The target is a RelE/ParE family toxin of a type II toxin-antitoxin system, from Sulfurimonas.

Target sequence: MKIKVLFTSNAVHKLDKIADYIYEKTQSKKLTRNYLKKLREFLASTLQNFPKAGRPADEIYKNTRKLVYQSYSIIYSYDDEEDHIVYILTLYRENLP

Starting antibody Fv, heavy chain (H:) then light chain (L:), each numbered sequentially from its first residue: VH: EVQLQESGPGLVQPSQSLSITCTVSGFSLTRYSIHWVRQSPGKGLEWLGVILANGVIDYNAAFISRLSISKDNSKSQVFFKMNSLQTNDTAIYFCVREGRGGKGLAYWGQGTLVTVSA VL: DVLMTQTPLSLPVSLGDQASISCRSSQTLVDLNGDNQLEWYLQKPGQSPKLLIYKASNRASGVPDRFSGSGSGTDFTLKISRVEAADLGVYYCFQSVQTPLTFGGGTKLEIK

Computed backbone of the complex, before any changes:
């Protein structure tokens, strides 16, 4: 069964910030596109097969989960009752504990 | 049978708040997301926000400063509140349920007309 | 925001004609699964919108096979092979790849 993945406007904004950061550091549109492509591939492969792979993140938002990709945390909601939709809520740089 | 029904005030004065209740039957709010959509002559159909089955909310950024969505699962009711209404907020307001498996906006209420007039 | 542009705004037809409606998005509607998250709705006068097509080409339950959707990426088409009186109304395309979810401006299908 395919899981529908939807980005919230906040998540899109955060992706734009990530793209800006990588472009500032690399001065390369190609490297920036490749980074975002790999991030999207990680989300696709993980969430299509294992939508509950993220650990519970109720401390951030009730009923959410967290995945980590390199230095970024991805906060998402997945309700597996009837909708079978993943909402990507936000992304931010992870400061590991 | 899946049904959604909006109940709103009809007429509202400028600068006042709008409250609409969506009462649902034939399904549980703990299992399905509810979207809010309005339709106006000037802007057509506009998506306003969604409350997920698990209670997480996402608002259209154009409305986030004045819009609040909440629900009471035990009463099968979703609540829509919008502050600081203007005449261009005159519209038909709908609550909408997704189809099973996220197959589009399959179930619409009849809509409630809200007129904002001095 | 994803801008959805429909053409034409008005489509006059005779009953039995084929009708074709175009929808273009300002960015790709292909989601992480490779699905085109593009839907078509029909709103008849005095009624709420009704879902016709989801994922660009899949007919919703009860929708006649004379309705077909096609396209991918940013360009999509709804075709009606033999227009009936019951098909008259306003057609909207809609994207659900990212919020805010957005509708096209509508295409009014009407009799010549």
């Amino acid at each position: 069964m395919k899981i529908k993945v939807l980005f919230t406007s906040n998540a899109v904004h955060k992706l734009d910030k990530i793209a800006d950061y990588i472009y500032e550091k690399t001065q390369s549109k190609k490297l920036t596109r490749n980074y975002l492509k790999k991030l999207r591939e990680f989300l696709a492969s993980t969430l299509q097969n294992f939508p509950k792979a993220g650990r519970p993140a109720d401390e951030i938002y009730k009923n959410t989960r967290k995945l980590v990709y390199q230095s970024y945390s991805i906060i998402y909601s997945y309700d597996d009752e009837e909708d079978h939709i993943v909402y990507i809520l936000t992304l931010y740089r992870e400061n590991l504990p | 049978e899946v049904q959604l029904q909006e109940s709103g005030p009809g007429l509202v004065q400028p600068s006042q708040s709008l409250s609409i209740t969506c009462t649902v039957s034939g399904f549980s709010l703990t299992r399905y997301s509810i979207h809010w959509v309005r339709q106006s002559p000037g802007k057509g159909l506009e998506w306003l926000g969604v409350i997920l089955a698990n209670g997480v909310i996402d608002y259209n950024a154009a409305f986030i400063s004045r819009l609040s969505i909440s629900k009471d699962n035990s009463k099968s009711q979703v609540f829509f509140k919008m502050n600081s209404l203007q005449t261009n907020d005159t519209a038909i307001y709908f609550c909408v349920r997704e189809g099973r498996g996220g197959k589009g906006l399959a179930y619409w209420g009849q809509g409630t007309l809200v007129t904002v007039s001095a | 925001d994803v801008l959805m542009t429909q053409t034409p705004l008005s489509l006059p037809v005779s009953l039995g004609d084929q009708a074709s409606i175009s929808c273009r998005s300002s960015q790709t509607l292909v989601d992480l699964n490779g699905d085109n998250q593009l839907e078509w709705y029909l709103q008849k006068p005095g009624q709420s919108p009704k879902l016709l097509i989801y994922k660009a080409s899949n007919r919703a339950s009860g929708v006649p096979d004379r309705f077909s959707g096609s396209g991918s990426g940013t360009d999509f088409t709804l075709k009606i092979s033999r227009v009936e009186a019951a098909d008259l109304g306003v057609y909207y395309c809609f994207q659900s790849v990212q919020t805010p979810l957005t509708f096209g401006g509508g295409t009014k299908l009407e009799i010549k």

Every structure and outcome described here was computed, with binding judged from modelled complexes and never measured.

The first step paired H:E98D + H:R100K, both in the CDR-H3 loop, on the starting design. Against that running best, the variant was predicted to win on affinity, by a plain margin. H:E98 had sat near target D83, I85 and Y87, while H:D98 touched only I85, and lightly. H:R100 had formed a salt bridge with target E82; H:K100 kept its positive charge but made only slight contact there. H:Y32 and H:S33 also lost contacts with E82 and D83. These contacts do not explain the gain. Both edits were carried forward.

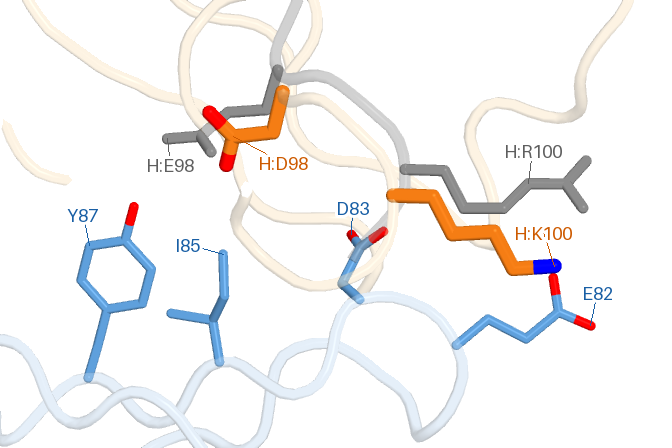
H:E98D + H:R100K near target E82, D83, I85 and Y87, with the old side chains gray, the new ones orange and the target's residues blue. In every panel, a dashed line is a polar contact in that particular model; the discussion ignores those that don't recur across predictions.

The next step took L:V97D + L:T99N, in CDR-L3. The double mutant should, by prediction, bind the target far less avidly than the running best. L:V97 had paired backbone to backbone with target F7. L:T99 had done so with F7 and S9, while its side chain packed on T8 and hydrogen-bonded to the backbone of S9. The model could not place the new residues reliably, so their contacts cannot be read. One likely problem is the charge that aspartate brings beside greasy F7. The running best stood.

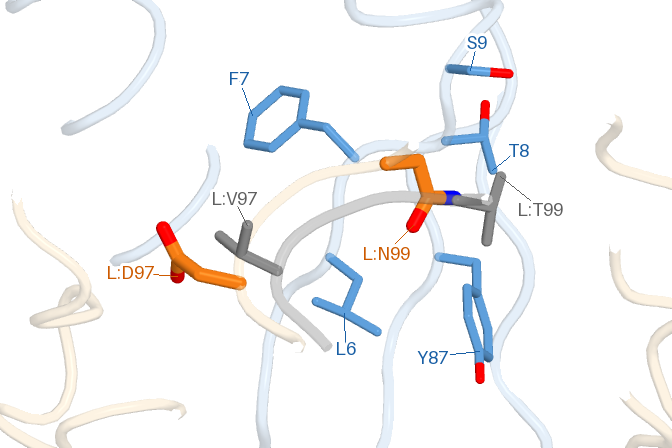
L:V97D + L:T99N near target L6, F7, T8, S9 and Y87.

H:L52F + L:S96H followed, one edit in CDR-H2 and one in CDR-L3. In this variant, the bond with the target was predicted to be much weaker than in the running best. H:L52 had packed on target Y87, and the side chain of L:S96 had hydrogen-bonded to K4. Neither replacement had a trustworthy position in the model. Both are larger than what they replaced, which may have been hard to accommodate, but the pair does not show which did the harm. Neither was kept.

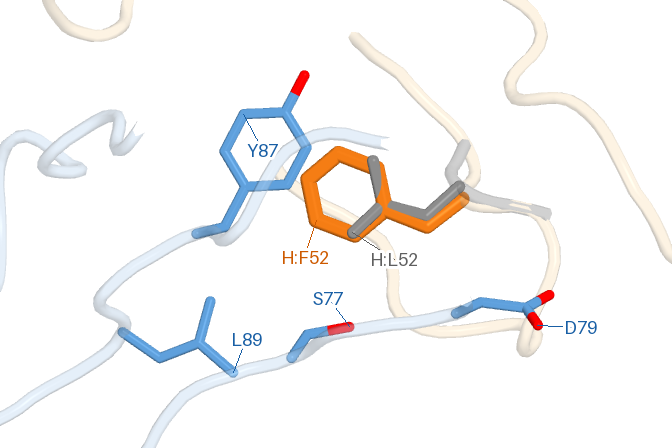
H:L52F near target S77, D79, Y87 and L89.

Another step joined H:G101E + L:S96A. Applied to this binder, the pair was predicted to be strongly detrimental to binding the target. H:G101, in CDR-H3, had lain lightly against M1, E82 and D83; H:E101 paired through its backbone with D83. L:A96 still reached K4, now through its backbone, but L:Q37 lost its hydrogen bond to K4, and L:T99 exchanged packing on T8 for packing on L6. A plausible cost is glutamate's negative charge beside the acidic E82 and D83. The running best was unchanged.

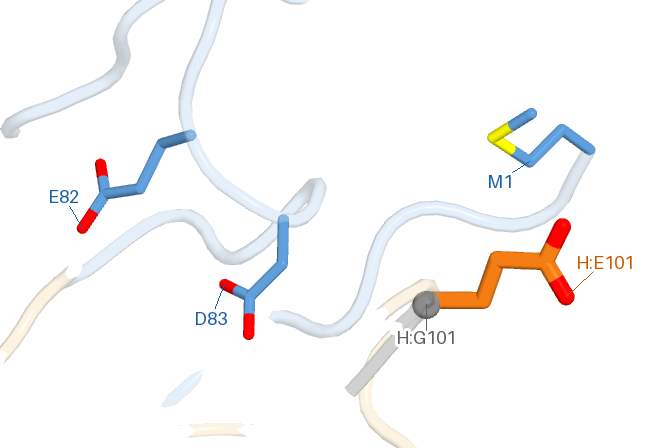
H:G101E near target M1, E82 and D83.

H:S33H + L:Q98H came next, in CDR-H1 and CDR-L3. Against the running best, the variant was predicted to lose on affinity by a wide margin. H:S33 had hydrogen-bonded to target D79; H:H33 packed on Y87 instead. L:Q98 had packed on F7 and V12, but L:H98 only brushed L6. H:D58 and H:Y59 gained hydrogen bonds to S9, while L:T99 lost its backbone pairing with F7 and its side-chain bond to the S9 backbone. The loosened hold of CDR-L3 may account for the loss. Both edits were set aside.

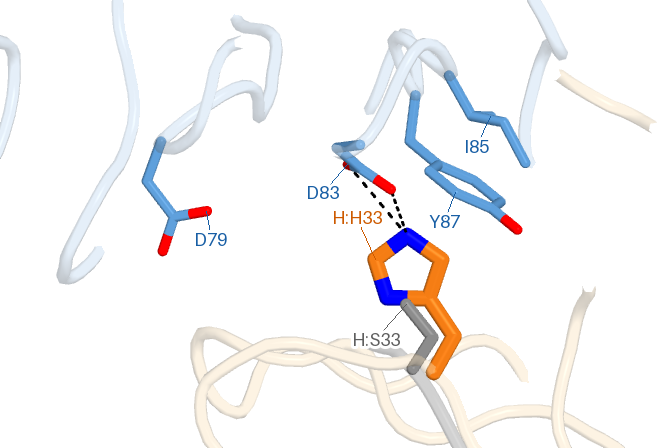
H:S33H near target D79, D83, I85 and Y87.

A further step combined H:N54Q + H:G102D. The mutant should, by prediction, bind the target less avidly than the running best, a plain loss. H:N54, in CDR-H2, had used its side chain to hydrogen-bond to S77 and to the backbone of N63. H:Q54 kept the packing on N63 and the backbone's own bond to it, but not those side-chain bonds. In CDR-H3, H:G102 had paired backbone to backbone with D83; H:D102 packed on K4, and H:G101 took over the pairing. Glutamine has the same amide as asparagine on a longer arm, so reach may matter here, though the edits were not separated. The running best stayed.

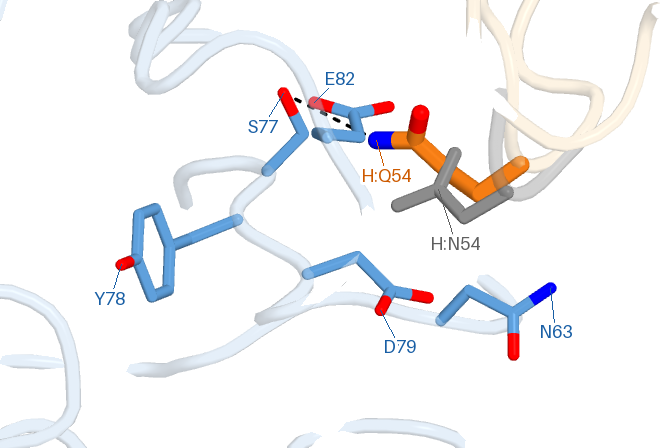
H:N54Q near target N63, S77, Y78, D79 and E82.

Then came H:Y32F + H:D58N, in CDR-H1 and CDR-H2. In this variant, the bond with the target was predicted to be stronger than in the running best, by a plain margin. H:Y32 had lightly touched E82 and D83, whereas H:F32 packed on E82. H:N58 kept the packing on T8 that H:D58 had made, without the negative charge. Nearby, H:R31 gained backbone pairing with E82, and H:S33 gained hydrogen bonds to D83, at the expense of light-chain bonds to K2 and K4. The firmer CDR-H1 contacts fit the gain, but credit cannot be divided between the edits. Both joined the running best.

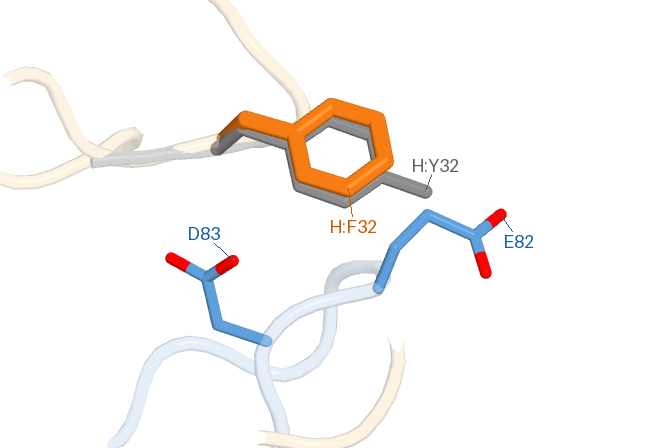
H:Y32F near target E82 and D83.

On that updated design, H:I57Y + L:D31F was tried. Applied to this binder, the pair was predicted to be strongly detrimental to binding the target. H:I57, in CDR-H2, had made slight contact with Y61, and L:D31, in CDR-L1, had lightly touched V5. The model gave no dependable placement for either aromatic replacement. Added bulk at these edges may have been poorly tolerated, but the contacts cannot confirm it. The edits were dropped.

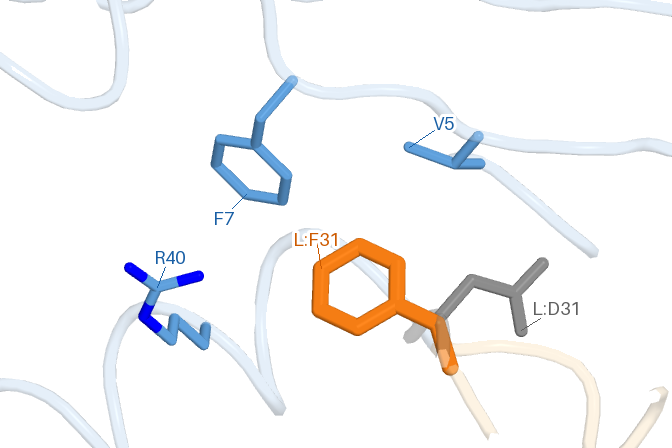
L:D31F near target V5, F7 and R40.

The following step was H:N58Q + L:V97F. Against the running best, the variant was predicted to lose on affinity, by a plain margin. H:Q58 still packed on T8 and added L89. L:V97 had paired through its backbone with F7, but L:F97 only grazed L6 and F7. Light-chain hydrogen bonds to K4 appeared, while H:V50 lost packing on Y87, H:K100 on E82 and L:Q98 on F7. Phenylalanine's greater size may have disturbed the pairing along the F7 strand. The running best held.

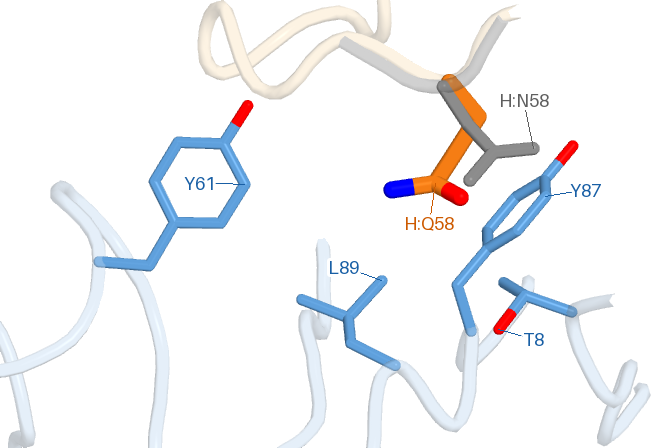
H:N58Q near target T8, Y61, Y87 and L89.

H:R31I + H:V56A was the next pair. The mutant should, by prediction, bind the target far less avidly than the running best. H:R31, in CDR-H1, had packed on and formed salt bridges with E81 and E82, besides pairing through its backbone with E82. H:V56, in CDR-H2, had packed on Y61, N63, S77 and L89. Neither new residue could be located with confidence. Isoleucine cannot supply arginine's positive charge to those glutamates, a likely part of the cost. Neither edit was adopted.

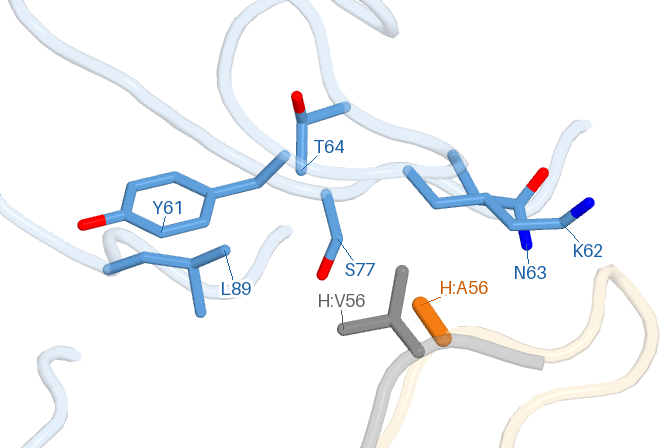
H:V56A near target Y61, K62, N63, T64, S77 and L89.

H:V56A returned in the next step, as H:V56A + H:I57Y. In this variant, the bond with the target was predicted to be much weaker than in the running best. H:A56 was left with light contact to K62, N63 and S77, and H:Y57 had no lasting contact with the target. H:N54 lost its hydrogen bond to S77, and H:K100 its packing on E82. Alanine's smaller side chain offers less surface than valine's, which fits the thinner contact. The running best remained.

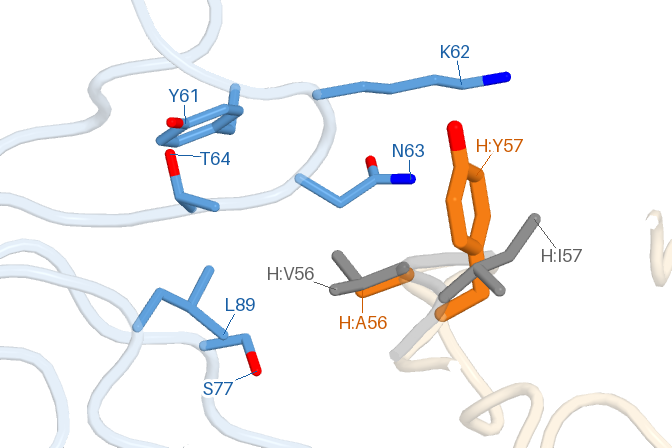
H:V56A + H:I57Y near target Y61, K62, N63, T64, S77 and L89.

Next, H:R31P + H:N54Q was tested. Applied to this binder, the pair was predicted to be strongly detrimental to binding the target. H:P31 still packed on E82 but lost the salt bridges and the backbone pairing. H:Q54 again kept its backbone bond to N63 and its packing there, without the side-chain bonds to S77 and the N63 backbone. H:V56 also lost packing on Y61 and S77. Losing arginine's charge opposite E81 and E82 probably hurt, though H:N54Q may have contributed. Both were discarded.

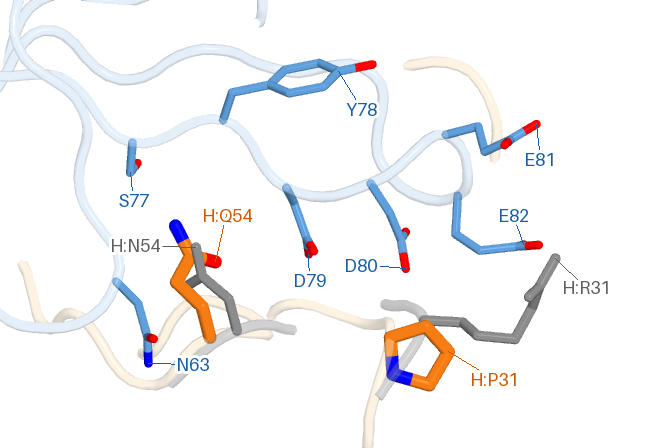
H:R31P + H:N54Q near target N63, S77, Y78, D79, D80, E81 and E82.

H:R31K + L:T99Q followed. Against the running best, the variant was predicted to lose on affinity by a wide margin. H:K31 kept a salt bridge with E81 but lost the contacts with E82. L:Q99 preserved the hydrogen bonds of L:T99 to F7 and the S9 backbone, and packed on L6 and S9 as well as T8. Elsewhere, H:S33 lost its backbone bond to D83, and H:V50 its packing on Y87. Lysine's single charged amine may replace arginine's broader charged group poorly. The running best did not change.

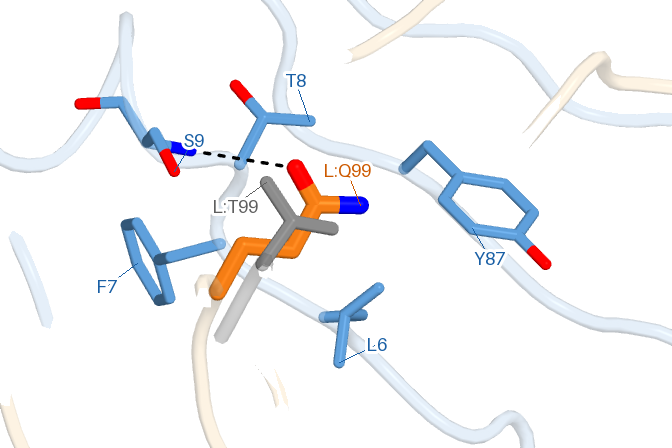
L:T99Q near target L6, F7, T8, S9 and Y87.

In another step, L:D31N + L:T99L changed CDR-L1 and CDR-L3. The mutant should, by prediction, bind the target far less avidly than the running best. L:D31 had only touched V5, while L:T99 had bonded to F7 and S9 and packed on T8. No reliable pose emerged for either new residue. Leucine's side chain cannot form the hydrogen bond that threonine made to the S9 backbone, a probable cost. The edits were not retained.

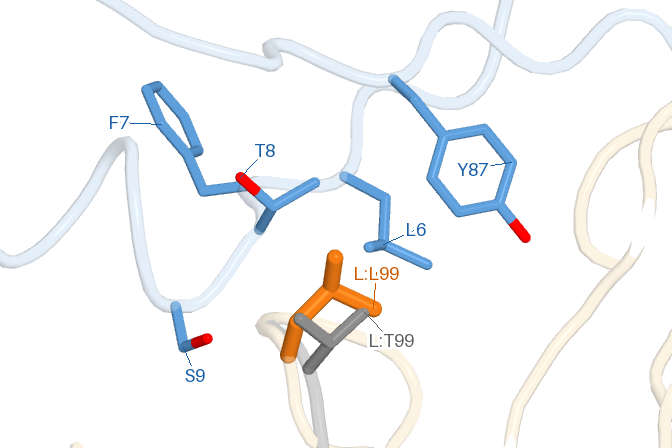
L:T99L, laid onto the earlier design's pose, near target L6, F7, T8, S9 and Y87.

H:L52W + L:Q37E was tried as well. In this variant, the bond with the target was predicted to be much weaker than in the running best. H:L52 had packed on Y87, and L:Q37 on K4. Neither replacement was placed with confidence. Glutamate's charge might have been expected to suit K4, so the contacts do not explain the result; tryptophan's bulk is one possible cause. The running best was left as it was.

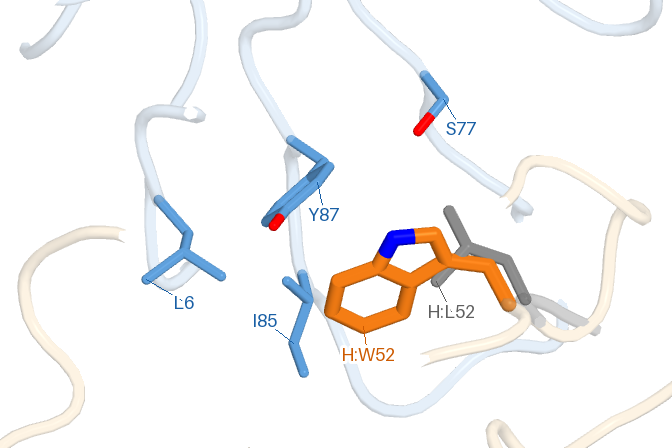
H:L52W near target L6, S77, I85 and Y87.

The overall best is therefore the starting design with H:Y32F + H:D58N + H:E98D + H:R100K, predicted to bind far better than the start.

Final design, heavy chain then light chain: VH: EVQLQESGPGLVQPSQSLSITCTVSGFSLTRFSIHWVRQSPGKGLEWLGVILANGVINYNAAFISRLSISKDNSKSQVFFKMNSLQTNDTAIYFCVRDGKGGKGLAYWGQGTLVTVSA VL: DVLMTQTPLSLPVSLGDQASISCRSSQTLVDLNGDNQLEWYLQKPGQSPKLLIYKASNRASGVPDRFSGSGSGTDFTLKISRVEAADLGVYYCFQSVQTPLTFGGGTKLEIK

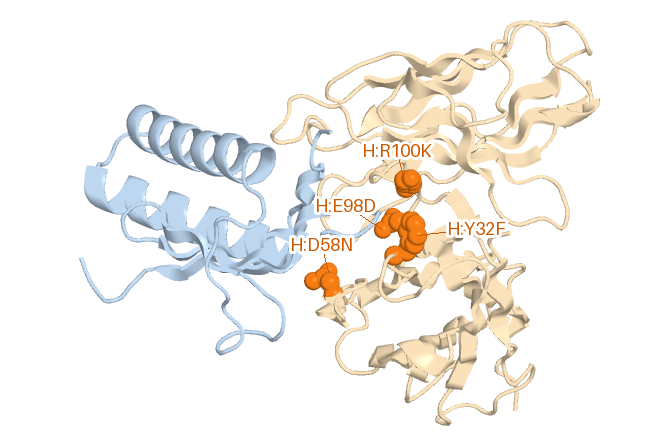
The whole final complex, with the target pale blue, the binder pale orange and the side chains that differ from the start as orange spheres.

What this target wants, as far as the predictions favor anything, is a binder matched to its distinct patches. Its acidic loop, E81 to D83, favors arginine at H:31; isoleucine, proline and lysine all fared far worse there, though always with a partner edit. Lysine at H:100 and phenylalanine at H:32 belong to the best design, and small serine at H:33 bonds to D83. Glycines at H:101 and H:102 pair through their backbones, and acidic replacements there accompanied losses.

Around N63, S77 and Y87, the predictions favor a short amide at H:54, valine at H:56 and leucine at H:52. Shrinking H:56 or enlarging H:52 or H:57 is best avoided. Uncharged asparagine at H:58 suits T8.

Along the F7 to S9 strand edge, valine at L:97 and threonine at L:99 look worth keeping, as every replacement tried came with a loss. L:Q98 packs on F7 and V12. Polar L:S96 and L:Q37 serve K4, while acidic L:D35 and L:E39 form salt bridges with K2 and K4. L:L32, never varied, fills the greasy surface around V5, F7, L43 and A44. Because the edits came in pairs, these remain leanings rather than proven rules for single positions.